Q: The target is a Roadblock/LC7 domain protein from Roseobacteraceae. The site offers an exposed strand edge, with backbone groups in need of hydrogen bonds, flanked by largely nonpolar surfaces. How does a 67-residue minibinder satisfy both kinds of chemistry?

The target sequence is: MIHSERLDAMRADIAGCSLVSFGDLQTALALRTSSAAPCPREKLDEIFAQAVASFAAADKLAQDMAQGGEPAEDTLVMTPRDLRVFVRSQSNGADVVCAVGDSHEAVPAMIASARELLRVAARGG

The starting binder is: MEDEDEDDFYIILTRLKGYGFSIAPMGKDDDKDEAKEKAKKLIKEILENPDKYTLKEIIKKLQEFLK

Folding the sequences together gives this model.
């Protein structure tokens, strides 16, 4: 389980990051969200649908490469308005952190912090 | 007006450990494919030159393209 304080800390610690949400790729649902401004449920649903779609595309490509590719741990969606980083759990493949920012400079930090959140969630069993 | 902020054109980048990455344009085709065709052209150039750009440079180029 990830407490909202950890999501808040990640969002506050990364410049330009306006949303951090923890959820589930199998259901495509946000379970806990930290947001700088109110985020409509429809927007969260869109973000998690994009996360599912992006990992599905990555998995198909890895399957097509049969002999070399490991499943992707992270994906990035770039829209006209923002950058969206998706990192999924290496241990169960279903837990996901979605982070929204505005700068390519922040992408490595968003990935690293999301991985740490996923580690914490794995121990919260 | 009510559909403007849904199904926008966007680009997915996925990093594949051991290979590089895949990049694909996504979004609703409620208008021409012109933006998608330009995106495919940029993506093709990036993928055909895997040693030319770092990941951060690729993200920056794609972000600037989308603006």
């Amino acid at each position: 389980m990830i407490h909202s304080e950890r999501l808040d800390a990640m969002r506050a610690d990364i410049a330009g990051c306006s949303l951090v949400s923890f959820g589930d790729l199998q259901t495509a649902l946000a379970l806990r969200t930290s947001s700088a401004a109110p985020c409509p449920r429809e927007k969260l649903d869109e973000i998690f649908a994009q996360a599912v779609a992006s990992f599905a595309a990555a998995d198909k490509l890895a399957q097509d490469m049969a002999q070399g590719g490991e499943p992707a741990e992270d994906t990035l969606v770039m829209t006209p308005r923002d950058l969206r980083v998706f990192v999924r759990s290496q241990s169960n493949g279903a837990d996901v952190v979605c982070a929204v920012g505005d700068s390519h400079e922040a992408v490595p930090a968003m990935i690293a912090s999301a991985r740490e959140l996923l580690r914490v969630a794995a121990r919260g069993g | 007006m009510e559909d403007e902020d849904e199904d926008d054109f966007y680009i997915i980048l996925t990093r594949l450990k051991g290979y590089g990455f895949s990049i694909a344009p996504m979004g609703k085709d409620d208008d021409k494919d012109e933006a998608k065709e330009k995106a495919k052209k940029l993506i093709k150039e990036i993928l055909e030159n895997p040693d030319k750009y770092t990941l951060k440079e690729i993200i920056k180029k794609l972000q600037e393209f989308l603006k």

A: The starting design pairs its first strand with the target's edge at L76 and M78, and lays its second helix alongside. All structures and binding effects here are computed, not measured. Each candidate is compared with the parent sequence, meaning the best design so far.

Q: The binder's E6 sits in a loop with no steady target contact. If I introduce E6D, does predicted binding go down?

A: No, it holds steady. D6 finds no lasting partner either, so shortening this acid probably matters little. E6 stays.

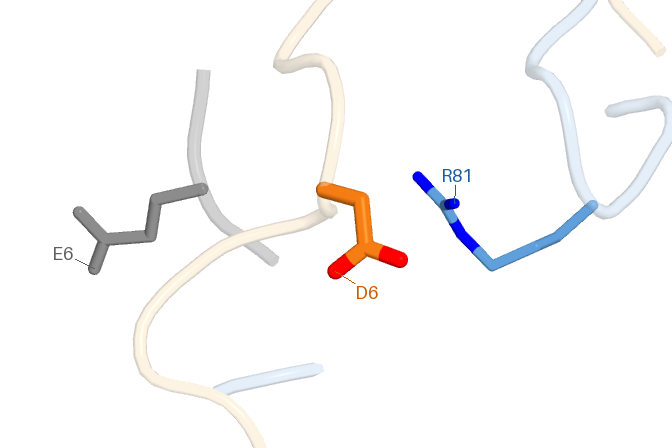
E6D near target R81, with the old binder overlaid on the new pose; in close-ups, old side chains are gray, new ones orange and target residues blue. These views use one predicted model apiece and draw its polar contacts as dashes; the text counts only contacts that most of the models share.

Q: I11, in the binder's first strand, touches target M78 and pairs with its backbone. Would you expect I11L to loosen the hold?

A: No, the modelled hold is unchanged. Leucine keeps both interactions, although binder D8 loses its salt bridge to target R81. The parent sequence stands.

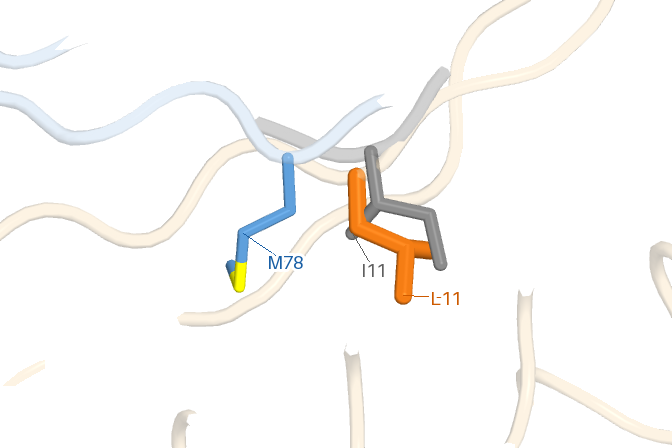
I11L beside target M78.

Q: Q63, on the binder's second helix, touches target L83 and hydrogen-bonds to the D102 backbone. Is Q63S predicted to be deleterious?

A: No, it is neutral. Serine only grazes target M78, L83 and H104, suggesting that glutamine's contacts are dispensable here. Q63 is nevertheless retained.

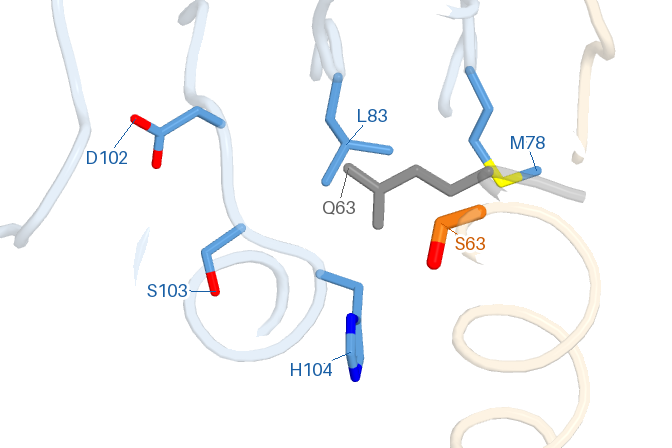
Q63S with target M78, L83, D102 and H104.

Q: In the first strand, I12 meets target S54, while T14 meets A58 and T75. Does I12H/T14H make a weaker binder?

A: Yes, weaker in the prediction, with no reliable placement on the target. Two imidazole rings may be too bulky here, but their effects cannot be separated. Both are dropped.

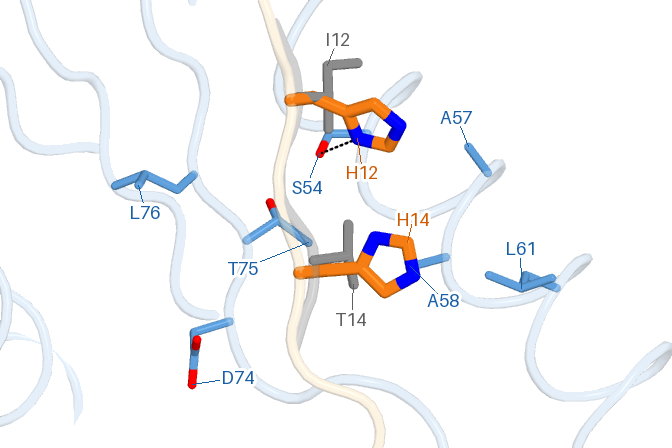
I12H/T14H with target S54, A58 and T75.

Q: Binder L13 pairs with the target's L76 backbone and touches L76 and M78. K56, on the second helix, touches target P108. Would ordering L13D/K56R give me a better binder?

A: No, a far worse one is predicted, and its position is uncertain. Burying aspartate against nonpolar side chains is the likely cost, though K56R is not tested alone. Neither is kept.

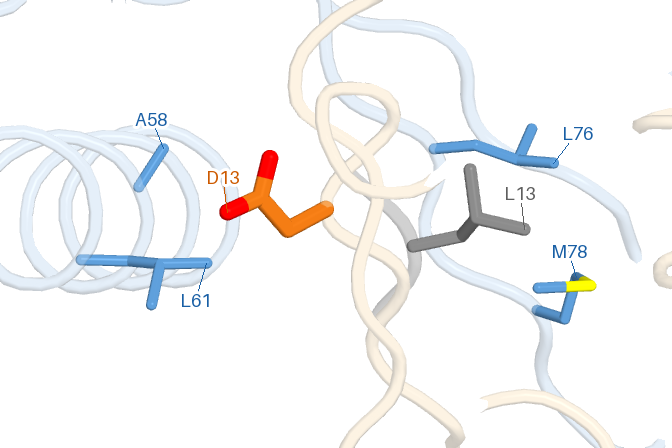
L13D with target L76 and M78, the variant overlaid on the earlier pose.

Q: I11 in the strand and L62 in the helix both touch target M78. Any binding benefit from I11L/L62V?

A: None. It's a large predicted liability, with no dependable bound arrangement. Since I11L alone is neutral, suspicion falls on valine, which is shorter and less suited to a helix. The candidate is discarded.

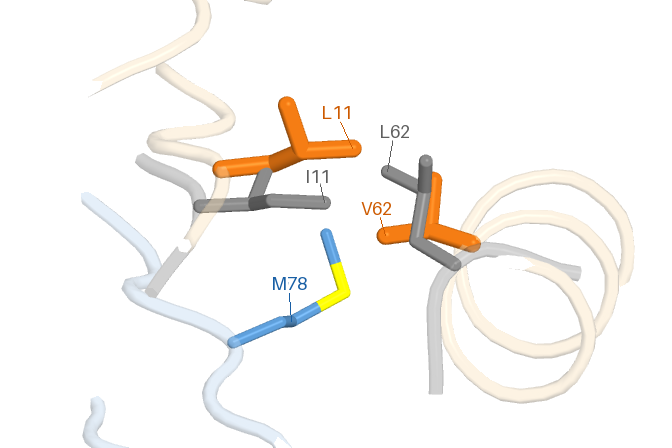
I11L/L62V around target M78.

Q: The binder's helical I59 sits against target L76, L83, H104 and V107. If I introduce I59V, does binding go down?

A: No, predicted binding goes up. Valine trades L76 for M78 and keeps the others. Binder L55 now reaches target V107, and Q63 hydrogen-bonds to the H104 backbone, so losing a methyl group may let the helix settle differently. This becomes the parent sequence.

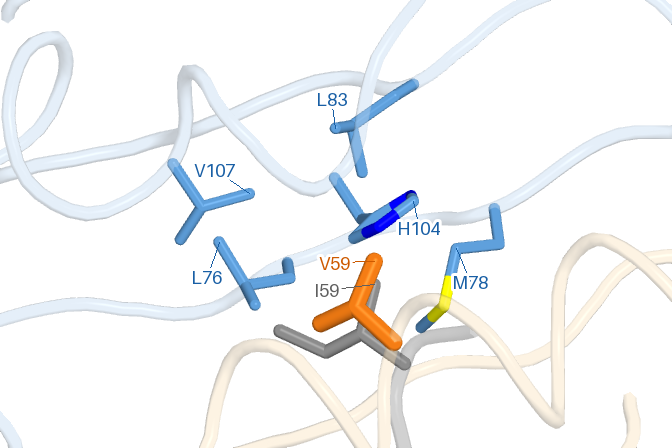
I59V among target L76, M78, L83, H104 and V107.

Q: Along the first strand, I12 touches target S54 and L16 now touches L61. Would you expect I12T/L16I to loosen the hold?

A: No, it tightens in the model. T12 lightly brushes target S54, L76 and V77, while I16 meets A62. A small polar residue may suit the neighborhood of a serine, but neither mutation can claim the gain alone. Both carry forward.

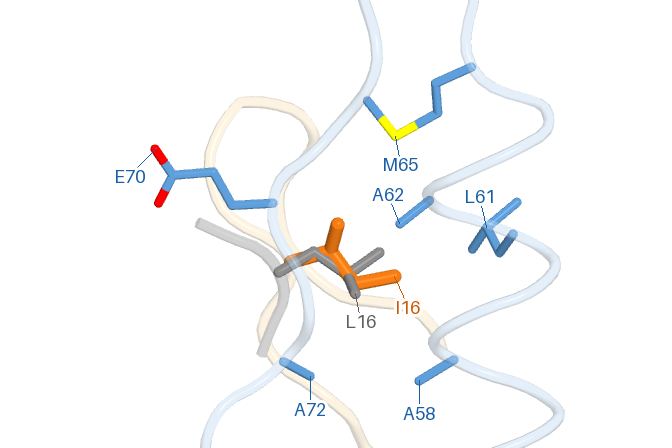
L16I with target A58, L61, A62 and M65.

Q: Binder L13 touches target L76 and M78, with backbone hydrogen bonds to T75 and L76. T14 touches A58 and hydrogen-bonds to T75. Is L13V/T14P deleterious?

A: Yes, severely so by prediction, and the complex is poorly defined. Proline lacks an amide hydrogen and can distort a strand, while valine has less reach than leucine. Either could contribute, and neither stays.

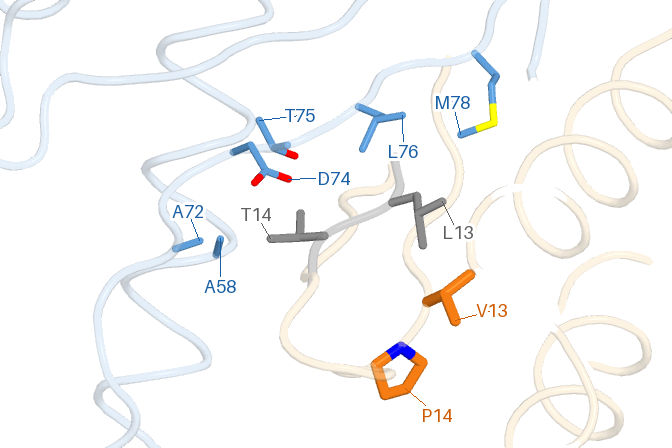
L13V/T14P with target A58, T75, L76 and M78, the variant overlaid on the earlier pose.

Q: Binder I16 meets target A62, and V59 meets M78, L83, H104 and V107. Does I16L/V59A make a weaker binder?

A: No, computed binding is about unchanged. L16 returns to target L61, and alanine only skims its neighbors. Binder Q63 gains a hydrogen bond to H104, which might compensate. The parent sequence remains.

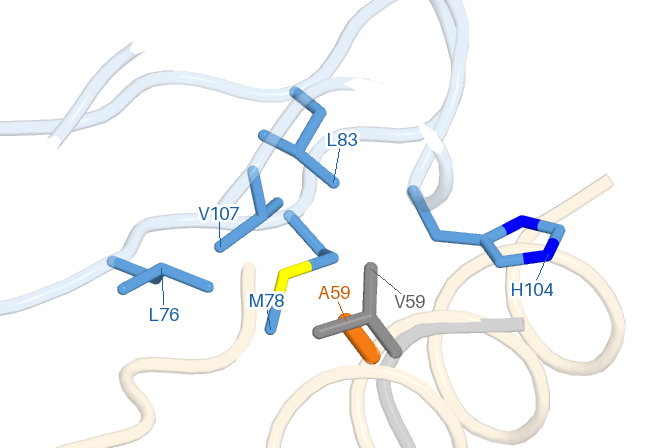
V59A among target L76, M78, L83, H104 and V107.

Q: Back to L13, paired with the target strand and lying against L76 and M78. Would ordering L13E give me a better binder?

A: No, the prediction is far worse, without a trustworthy binding geometry. This single mutation shows that the position matters. As with aspartate, a carboxylate probably gives up water and finds no partner among nonpolar groups. Leucine stays.

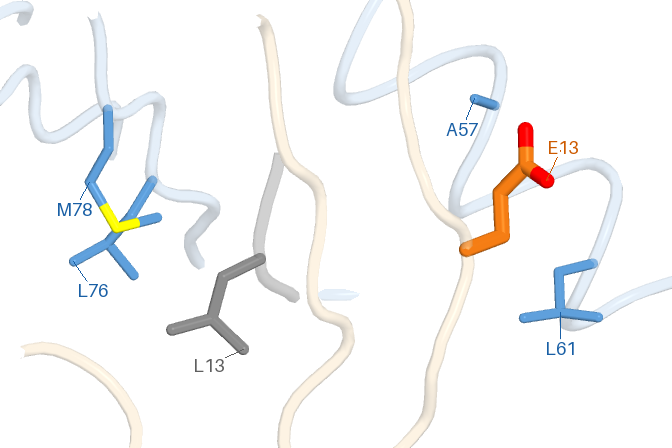
L13E with target L61, L76 and M78, the variant overlaid on the earlier pose.

Q: Y19, in the binder's second strand, touches target M65, and V59 rests against M78, L83, H104 and V107. Any benefit from Y19K/V59I?

A: None. It's a predicted liability. Lysine still reaches M65, and isoleucine touches L76, H104 and V107. However, binder R15 loses its salt bridge to target D74, and Q63 its bond to the H104 backbone. Both added bulk at 59 and the lost ring could contribute. Neither is adopted.

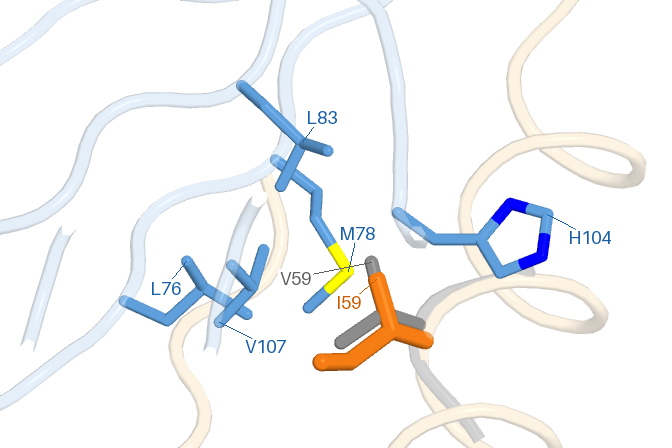
V59I among target L76, M78, L83, H104 and V107.

Q: In the first strand, Y10 covers target V77 and T79. K56 now touches H104 and P108 and forms a salt bridge with E105. If I introduce Y10S/K56S, does binding go down?

A: Yes, it is predicted to drop. S10 keeps only T79, and S56 just hydrogen-bonds to the H104 backbone. Both cover less surface, a plausible cause that cannot be pinned on either. The parent sequence is unchanged.

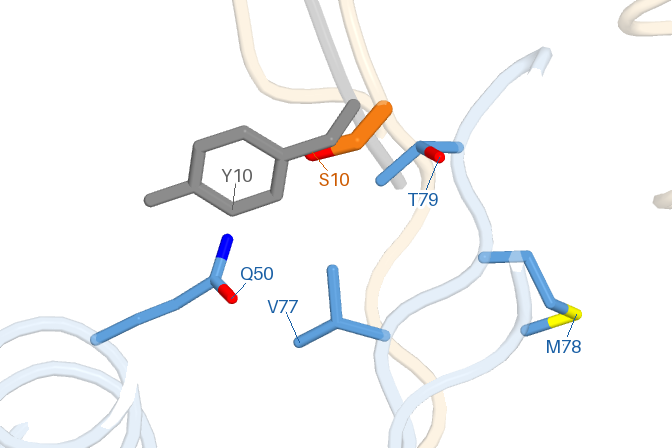
Y10S with target Q50, V77 and T79.

Q: S22, in the binder's second strand, makes only glancing contact with target L61. Would you expect S22Y to loosen the hold?

A: No, the computed hold tightens. The ring lies against target A57 and L61, probably covering nonpolar helix surface that serine leaves open. Binder T12 also gains hydrogen bonds to S54 and T75. Y22 joins the parent sequence.

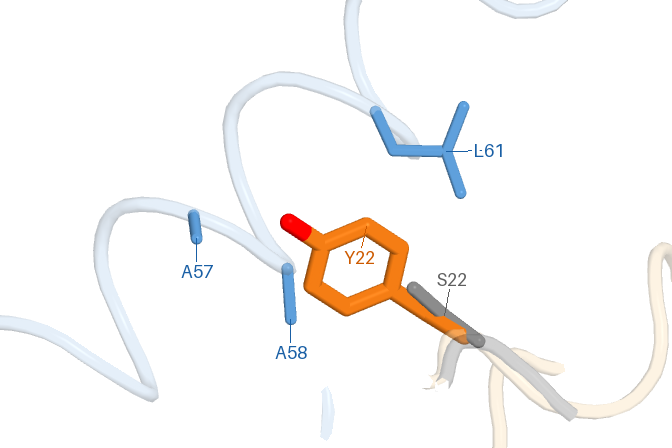
S22Y against target A57, A58 and L61.

Q: Binder Y19 now touches target L61 and M65, while K56 contacts H104, E105 and P108. Is Y19I/K56L deleterious?

A: No, it is predicted to be neutral. I19 keeps only M65, and L56 exchanges the E105 salt bridge for nonpolar contact with V107, retaining H104 and P108. Gains and losses may cancel. This candidate is not carried forward.

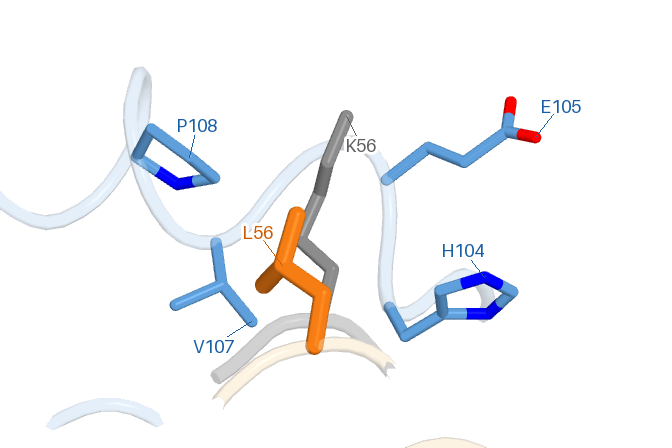
K56L with target H104, E105, V107 and P108.

Q: The binder's loop residue D7 lies near the like-charged target E46, and L62 touches M78. Does D7E/L62Q make a weaker binder?

A: Yes, much weaker in the model, with no convincing docked arrangement. D7E keeps the negative charge, while L62Q puts a polar amide against methionine. Together with the valine candidate, this suggests a need for leucine at 62, though neither isolates it. Both mutations are dropped.

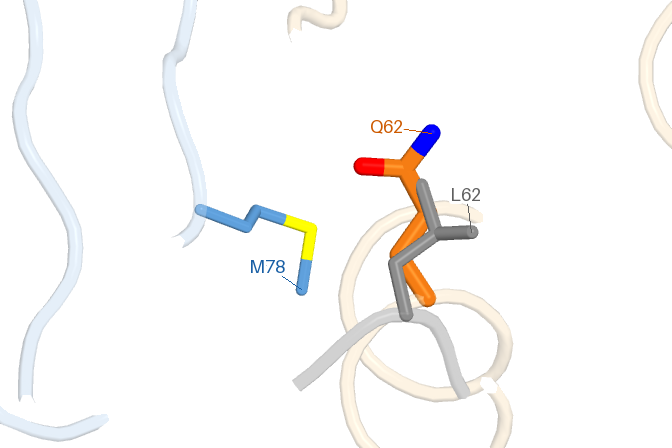
L62Q beside target M78.

Q: The binder's M1 has no steady target contact, and K56 still meets H104, E105 and P108. Would ordering M1S/K56L give me a better binder?

A: Yes, a better one is predicted. S1 also has no lasting partner, while L56 lies against target V107 and P108. Leucine plausibly suits that nonpolar patch, but it brings no net gain alongside Y19I, and the contacts cannot settle what M1S adds. Both enter the parent sequence.

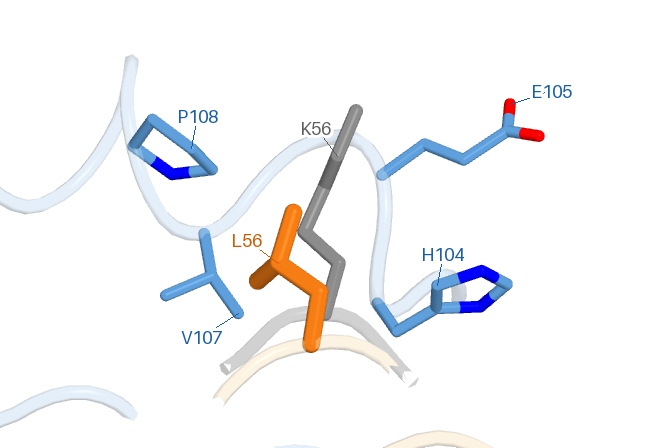
K56L beside target H104, E105, V107 and P108.

Q: Binder D5, in the loop, has no steady partner, and V59 touches target M78, L83 and H104. Any benefit from D5K/V59I?

A: No predicted benefit, no harm. K5 stays unengaged, and isoleucine touches L76, H104 and V107. Binder Q63 gains L83 while L56 loses V107. Valine's earlier advantage therefore seems to depend on context. The parent sequence stays.

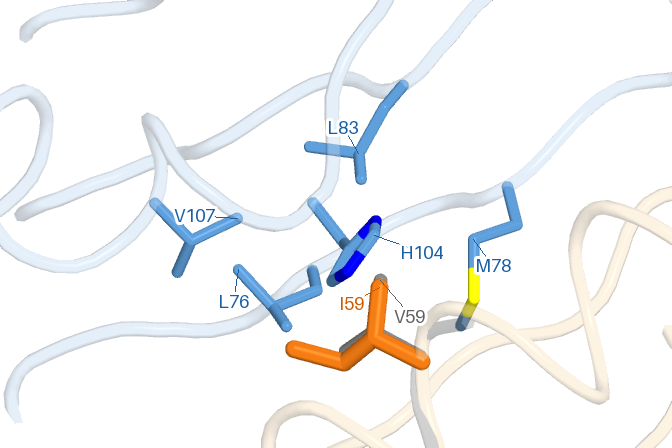
V59I with target L76, M78, L83, H104 and V107.

Q: Which design comes out best overall?

A: The one carrying M1S/I12T/L16I/S22Y/K56L/I59V, predicted to bind far better than the start, with a confidently modelled interface.

Its sequence is: SEDEDEDDFYITLTRIKGYGFYIAPMGKDDDKDEAKEKAKKLIKEILENPDKYTLLEIVKKLQEFLK

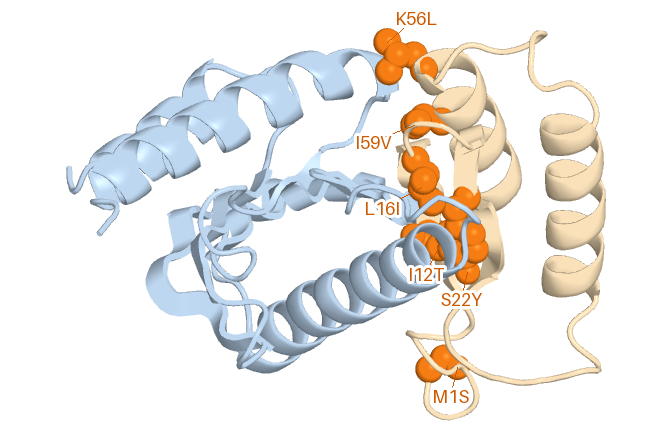
The final complex, with the target pale blue, the binder pale orange and side chains that differ from the start as orange spheres.

Q: What does this target want from a binder?

A: The predictions favor an intact strand pairing, with binder I11 and L13 bonded to the backbone of target M78 and L76. Small hydroxyl side chains at 12 and 14 add hydrogen bonds to target S54 and T75. Nonpolar residues surround target M78, notably binder L13 and L62, supported by V59 and L66.

On one flank, the models favor tyrosine at 22 against target A57 and L61, with I16 and Y19 covering more of that helix. On the other, leucine at 56 suits target V107 and P108. Binder Y10 covers V77 and T79, while 59 accepts small to medium aliphatic residues.

Above all, the predictions argue against acids at 13. With less certainty, because the mutations come in pairs, they also disfavor proline or histidines in the pairing strand, a shorter or polar residue at 62, and serines at 10 and 56.